A tyrosine at the end of a strand sat in the middle of this site, where both CDR1 and CDR3 of the starting nanobody reached it. The target was a DUF4258 domain-containing protein from Methanosarcinales, possibly just one domain of it. Every structure and binding outcome here was computed, and none was measured.

Target sequence: MWKADIEHAIIHGEIIEEYEEDKPYPSCLIYGKDKKGDPIHIVCAFSSTIRVITIYHPDENKWIEYKRRK

Starting nanobody: QVKLQESGGGLVQPGGSLRLSCASSVPIEDSYLLGWYRQAPGKQRELVAGISILDFTIYADSVKGRFTISRDDAKNTVFLQMNSLTTEDTAVYYCNAEDYGSGGLEHYWGQGTQVTVSS

Predicted structure:
């Protein structure tokens, strides 16, 4: 996944969960799609800038429509 | 189920170094934020350092420049190199995995390893 594709997914993706208790900065989970159109989850920390913690393809057995935890 | 096992704790003099290890029973997943927390007597457990598969790293201000978190995915292991230790670093250190991709937002904890910094 190219860096620009990640930035696009963050800007245009949908925040589906917020983790206000994450330390030292709160974080959130963003739903988006990769270049193939497959669902991805992007975890971001909110400090003075937005920092990507991790990216993964959500497991359909754990997520309803890749947006809500089962 | 993910099981985490810490090792490498012990007694060390001020200014000394220790290297903690945390072995995971399963491969480290992309959905994990791996980390070290510590809890000193009478205090709340606090984040020390975290690392992801994308090599995002974060450190508590009190340990920046002295501690380094790293990982070895082939061994399913996370490390904490602790240098320039002071008595303020005395605590039980816990390995943690925060799994953003699980069925409920899960934290998996090790049993802890004691680090004691004393002359």
């Amino acid at each position: 996944m190219w860096k620009a594709d990640i930035e696009h997914a963050i800007i245009h993706g949908e925040i589906i969960e917020e983790y206000e208790e994450d330390k030292p900065y709160p974080s959130c989970l963003i739903y988006g799609k990769d270049k193939k159109g497959d669902p991805i989850h992007i975890v971001c920390a909110f400090s003075s800038t937005i920092r990507v913690i991790t990216i993964y393809h959500p497991d359909e057995n754990k997520w309803i429509e890749y947006k809500r935890r089962k | 189920q993910v099981k985490l096992q810490e090792s490498g704790g012990g007694l060390v003099q001020p200014g000394g170094s220790l290297r903690l290890s945390c072995a995971s029973s399963v491969p480290i997943e992309d959905s994990y934020l791996l980390g070290w927390y510590r809890q000193a007597p009478g205090k709340q457990r606090e984040l020390v350092a975290g690392i992801s598969i994308l090599d995002f790293t974060i450190y508590a201000d009190s340990v920046k420049g002295r501690f380094t978190i790293s990982r070895d995915d082939a061994k399913n292991t996370v490390f904490l190199q602790m240098n320039s230790l002071t008595t303020e670093d005395t605590a039980v250190y816990y390995c943690n995995a925060e799994d953003y991709g699980s069925g409920g937002l899960e934290h998996y904890w090790g049993q802890g390893t004691q680090v004691t910094v004393s002359s």

Numbering ran sequentially along each chain, without an antibody scheme. Each mutant was made from, and compared with, the best design so far, called the template.

The first mutant was D30G+S102M+L105Y. Binder Asp30 had lain against target Tyr56, and Leu105 against target Tyr19, while the backbones of Asp30 and Ser102 hydrogen-bonded to target Thr54 and Arg69, respectively. Predicted affinity worsened sharply. No reliable pose emerged, so no single substitution could be blamed.

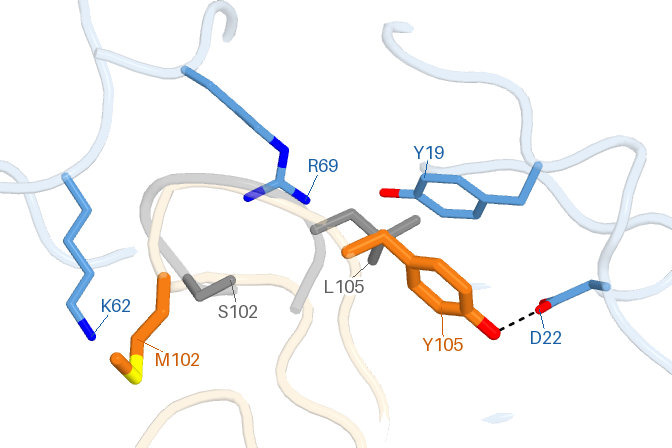
L105Y and S102M near target Tyr19, Asp22 and Arg69, with old side chains gray, new ones orange and target residues blue. Here and below, any dashes link polar atoms that lie close in one sampled model; the text follows the consensus of the predictions, so the two can differ.

E29D+E98R+L105R changed Glu29, which had no lasting contact, Glu98, which sat near the like-charged target Asp22, and Leu105, beside target Tyr19. The modelled interface was weaker than the template's. Arg98 formed a salt bridge with target Asp22, Arg105 only grazed target Glu21, and binder Tyr100 lost its hydrogen bond to Asp22. Turning repulsion into attraction should help, so the contacts did not readily explain the loss.

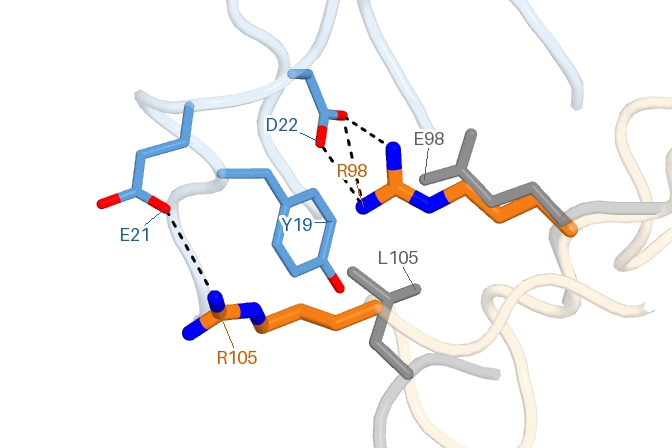
L105R and E98R near target Tyr19, Glu21 and Asp22, with the old binder laid onto the new pose.

In F56P+G101Q+L105R, binder Phe56 had rested on target Arg51 and Ile53, Gly101 had bonded through its backbone to target Trp63, and Leu105 had touched target Tyr19. The substitutions raised predicted affinity, making this the template. Pro56 made no steady contact, but Gln101 lay along target Tyr56, Lys62 and Trp63 and hydrogen-bonded to Trp63 and the Asp59 backbone. Arg105 now both leaned on target Tyr19 and paired with Asp22. These polar additions probably outweighed the lost aromatic packing.

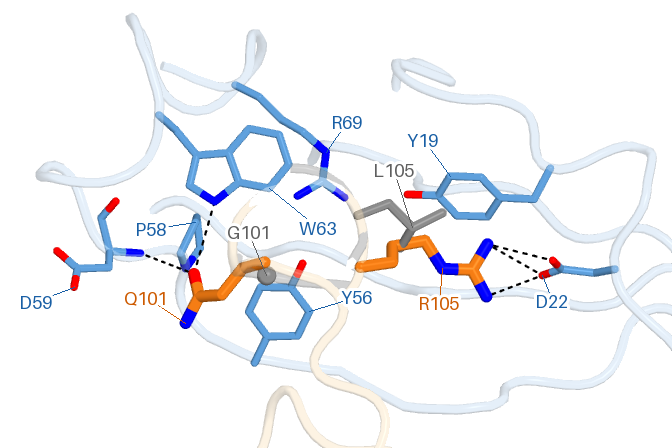
G101Q and L105R with target Tyr19, Asp22, Tyr56, Asp59 and Trp63.

S52A+L54N+Q101M removed binder Ser52, hydrogen-bonded to the backbone of target Ile53, Leu54, touching target Trp2, and Gln101, bonded to target Asp59 and Trp63. The mutant showed greatly reduced binding in the prediction and had no dependable pose. Alanine lacks serine's hydroxyl and methionine lacks glutamine's amide, so lost hydrogen bonds were a plausible cause.

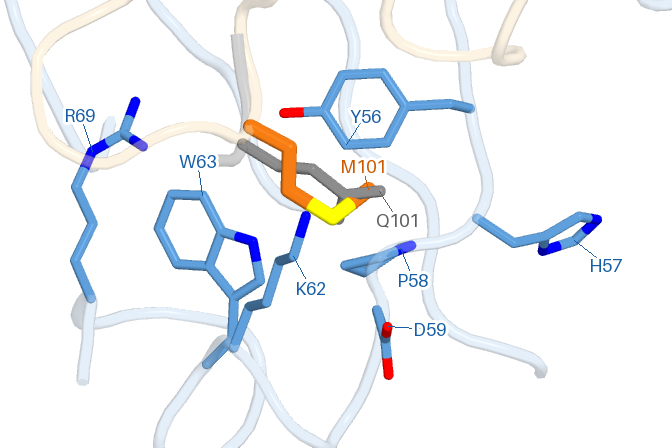
Q101M beside target Tyr56, Asp59, Lys62 and Trp63.

Before T57Q+Y100V+S102I, binder Thr57 had brushed target Arg51, Tyr100 had nestled against target Tyr19, Val43 and Tyr56, and Ser102 had bonded to target Lys62. With the substitutions in place, predicted binding fell. Gln57 gained a backbone bond to target Arg51, but Val100 no longer reached Tyr19 and Ile102 traded the Lys62 bond for a backbone bond to target Arg69. Valine was probably too short to replace the ring.

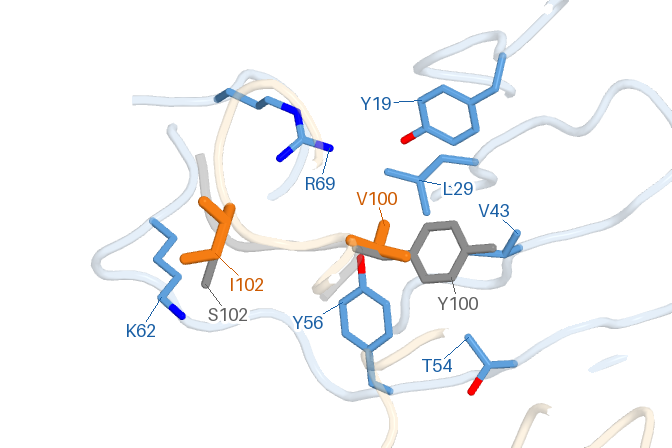
Y100V and S102I near target Tyr19, Val43, Tyr56 and Lys62.

Y32N+D55G+G103P altered binder Tyr32 and Asp55, neither steadily in contact, and Gly103, whose backbone bonded to target Arg69. The model estimated that binding was boosted, and this became the template. Asn32 and Gly55 stayed clear of the target, and Pro103 only skimmed Arg69. Binder Ser102 took up a backbone bond to Arg69, and binder Lys64 bonded to target Tyr25. Proline may have stiffened CDR3, but the contacts offered no clear explanation.

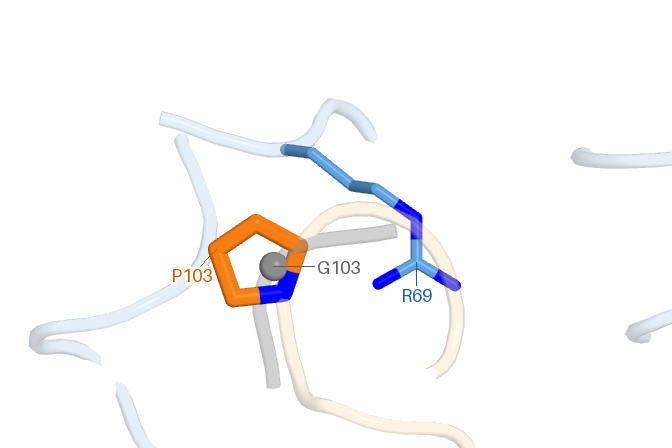
G103P next to target Arg69.

Next came S31E+L54Y+R105D. Binder Ser31 had touched target Tyr56, Leu54 target Thr54 and Ile55, and Arg105 target Tyr19 and Asp22. Computed affinity worsened greatly. Glu31 kept its contact and Tyr54 held on to Ile55, but Asp105 and binder Glu98 both sat close to target Asp22. Exchanging a salt bridge for a cluster of negative charges was the likeliest cause.

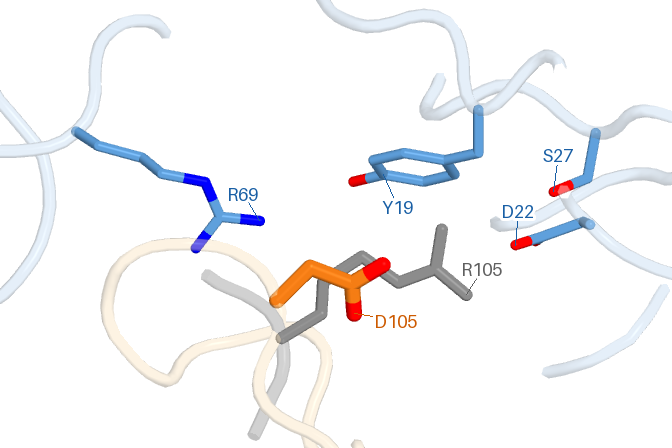
R105D with target Tyr19 and Asp22.

I58L+Y59W replaced binder Ile58, which lay against target Pro24 and Tyr25, and Tyr59, which grazed the same pair. The interface was predicted to be better than the template's, and both substitutions were carried forward. Leu58 bridged target Tyr25 and Ile53, while Trp59 only brushed target Arg51. Binder Leu33 and Thr57 also settled onto target Ile53, and Leu54 onto target Val52, suggesting a snugger hydrophobic fit along the strand.

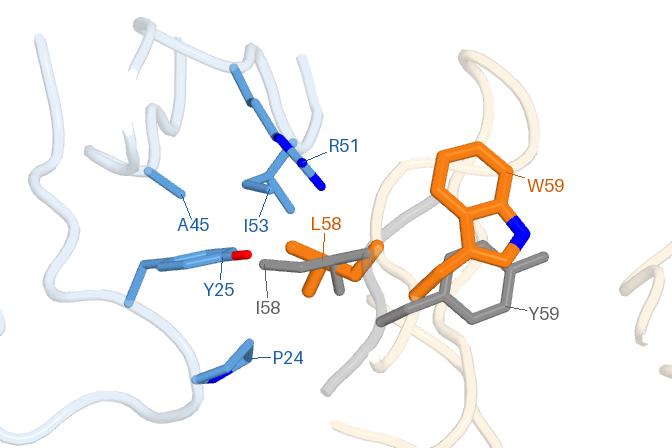
I58L and Y59W near target Pro24, Tyr25, Arg51 and Ile53.

S31G+I53G stripped the side chains from binder Ser31, against target Tyr56, and binder Ile53, lightly touching target Thr54 and Ile55. This lowered predicted affinity. Both glycines made only glancing contact, and binder Tyr100 lost touch with target Ile53. Thinner packing and more flexible loops may both have contributed.

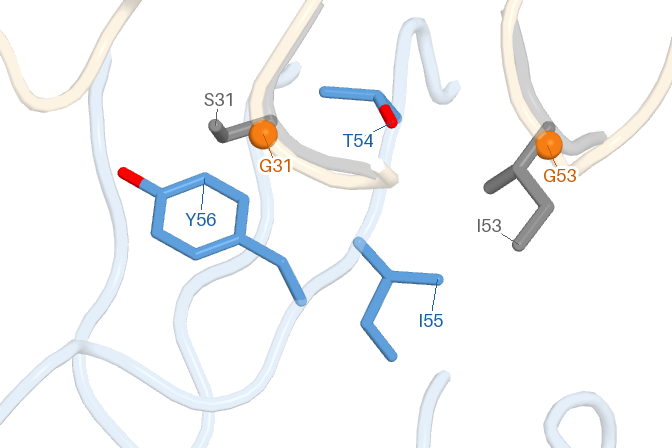
S31G and I53G beside target Thr54, Ile55 and Tyr56.

D30K+S52A changed binder Asp30, which met target Thr54 and Tyr56, and Ser52, bonded to the target Ile53 backbone. The mutant showed much weaker modelled binding. Lys30 preserved the old contacts, whereas Ala52 touched target Ile53 without bonding to it, and binder Leu54 and Thr57 lost some packing. The missing hydroxyl was the main suspect, though the charge reversal could also have mattered.

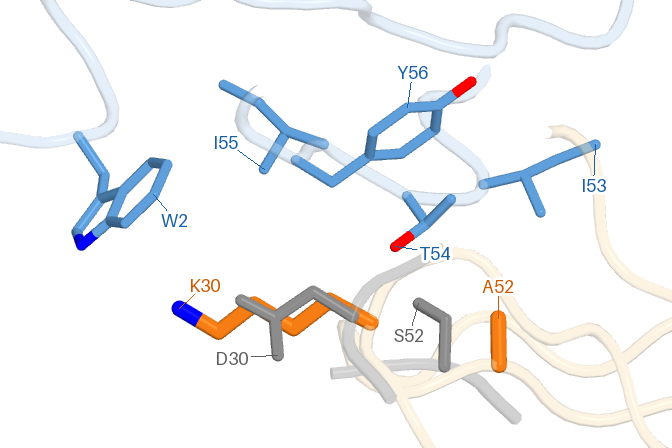
D30K and S52A near target Ile53, Thr54 and Tyr56.

S52G+L54K+D99E replaced the same serine, along with binder Leu54, which sat among target Trp2, Val52, Thr54 and Ile55, and Asp99, which skimmed target Lys62. With these in place, predicted binding dropped. Gly52 lost the hydrogen bond, Lys54 touched only target Ile6, and Glu99 had no steady partner. A charged side chain probably suited leucine's largely nonpolar patch poorly.

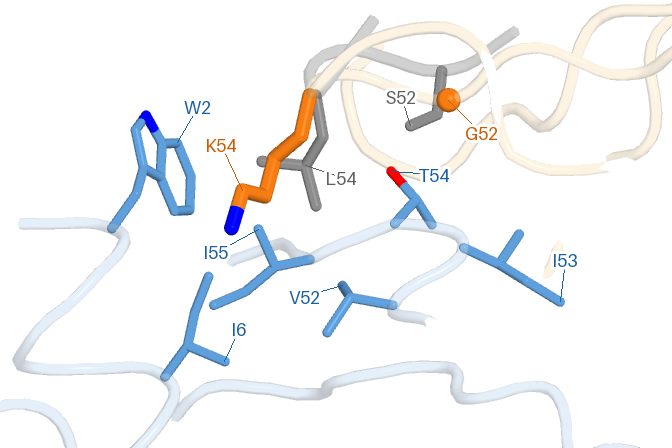
L54K and S52G with target Trp2, Ile6, Val52 and Ile53.

In S31I+W59Y+Q101G, binder Ser31 had touched target Tyr56, Trp59 had grazed target Arg51, and Gln101 had bonded to target Asp59 and Trp63. The model estimated a severe loss of binding and found no trustworthy pose. Removing the glutamine seemed the largest change, although the starting design had docked with glycine there.

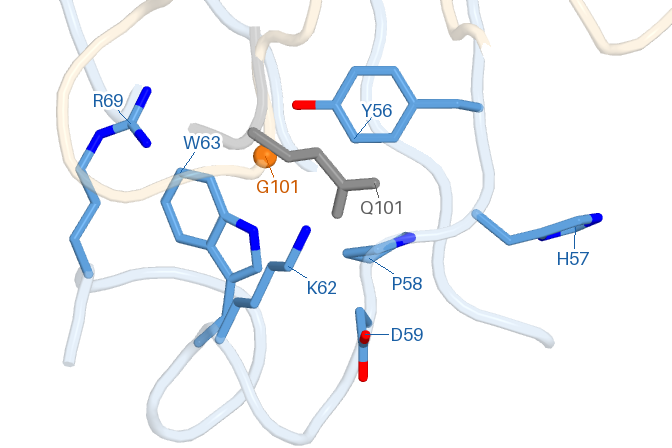
Q101G beside target Tyr56, Asp59, Lys62 and Trp63.

I53S+Q101G+R105T followed, removing that glutamine, binder Ile53 with its faint contacts to target Thr54 and Ile55, and Arg105 with its salt bridge to target Asp22. Predicted affinity worsened steeply. The pose shifted: Gly101 kept only a backbone bond to target Arg69, Thr105 had no stable contact, and binder Asp30 left the strand. Binder Glu29 paired with target Lys62, but this apparently could not replace the CDR3 anchors.

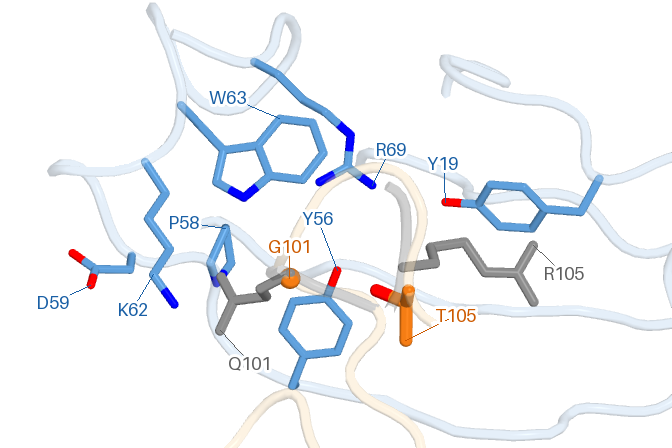
Q101G and R105T near target Tyr19, Asp59, Trp63 and Arg69.

D30S+L54V+Y100D changed binder Asp30, against target Tyr56, Leu54, in the patch by target Trp2, and Tyr100, spanning target Tyr19, Val43, Ile53, Thr54 and Tyr56. The computed interface was poorer than the template's. Ser30 lost contact, Val54 touched only lightly, and Asp100 retained just Tyr56 and the backbone bond to target Arg69. A small acid was probably a poor filler for this hydrophobic space.

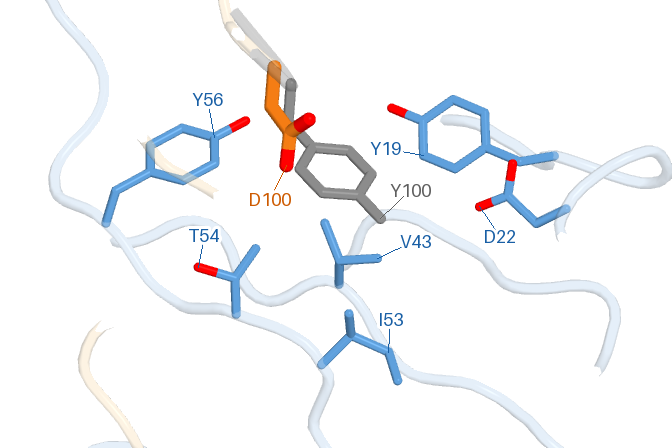
Y100D among target Tyr19, Val43, Ile53 and Tyr56.

N32S+Q101T+R105L replaced binder Asn32, which brushed target Thr54, Gln101, bonded to target Asp59 and Trp63, and Arg105, paired with target Asp22. The substitutions cut predicted affinity sharply. Thr101 bonded to target Lys62 instead, and Leu105 still touched target Tyr19 but could form no salt bridge. Packing alone seemed insufficient at these positions, and threonine probably lacked glutamine's reach.

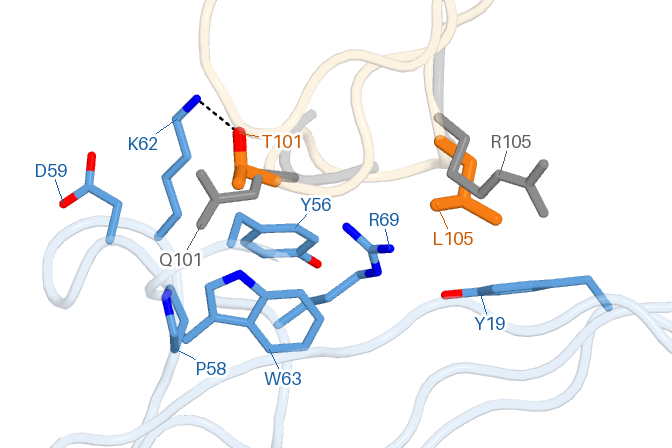
Q101T and R105L near target Tyr19, Asp59, Lys62 and Trp63.

L33F+T57I+S102L enlarged binder Leu33 and Thr57, both resting on target Ile53, and Ser102, whose backbone bonded to target Arg69. The mutant showed reduced predicted binding. All those contacts survived, and Ile57 added a backbone bond to target Arg51, so the contacts did not account for the result.

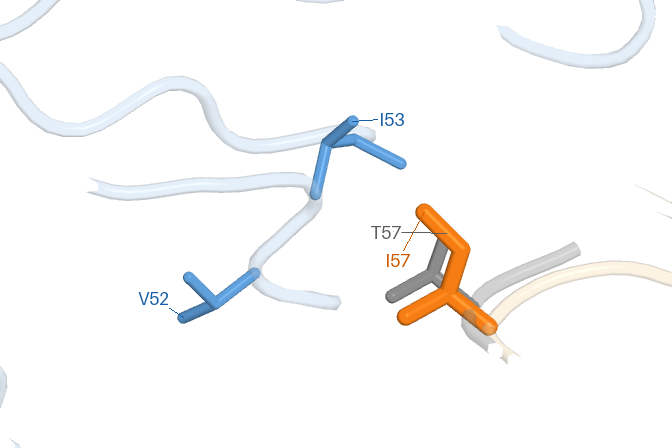
T57I with target Val52 and Ile53.

L54V+L58F changed binder Leu54, against target Trp2, Val52, Thr54 and Ile55, and Leu58, between target Tyr25 and Ile53. With both in place, predicted binding stayed about level, and the template was kept. Val54 retained target Val52 and Thr54, while Phe58 lay on target Pro24 and Tyr25. Either both positions tolerated these hydrophobic exchanges or their effects cancelled.

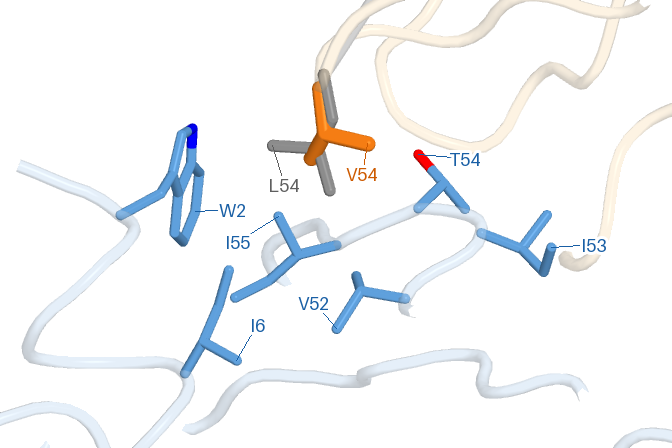
L54V near target Trp2, Val52, Thr54 and Ile55.

The best design carried Y32N+D55G+F56P+I58L+Y59W+G101Q+G103P+L105R. It was predicted to bind far better than the start, with a confidently modelled interface.

Final nanobody: QVKLQESGGGLVQPGGSLRLSCASSVPIEDSNLLGWYRQAPGKQRELVAGISILGPTLWADSVKGRFTISRDDAKNTVFLQMNSLTTEDTAVYYCNAEDYQSPGREHYWGQGTQVTVSS

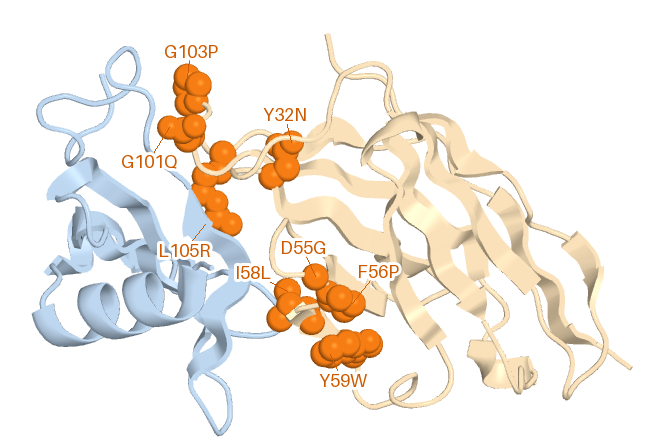
The whole final complex, with the target pale blue, the binder pale orange and side chains that differ from the start as orange spheres.

The predictions favored a binder that covered the target strand from Val52 to Tyr56 and anchored CDR3 beside it, though substitutions always came in groups and individual roles remained inferences. In CDR3, they favored an aromatic ring at binder position 100 against target Tyr19, Val43 and Tyr56, a glutamine at 101 bonding to target Asp59 and Trp63, and an arginine at 105 placed to pair with target Asp22. Backbone bonds to target Arg69 accompanied these. In CDR2, they favored serine at 52, bonded to the target Ile53 backbone, and moderately sized hydrophobic side chains at 54 and 58. In CDR1, the retained Asp30 and Ser31 covered target Tyr56, and Leu33 covered target Ile53.

Predicted binding suffered in mutants that removed the Ser52 hydroxyl or the Gln101 amide, shrank Tyr100, put an acid at 105 near target Asp22, or made binder position 54 polar or charged. No mutant with a hydrophobic replacement for Ser102 improved on its template.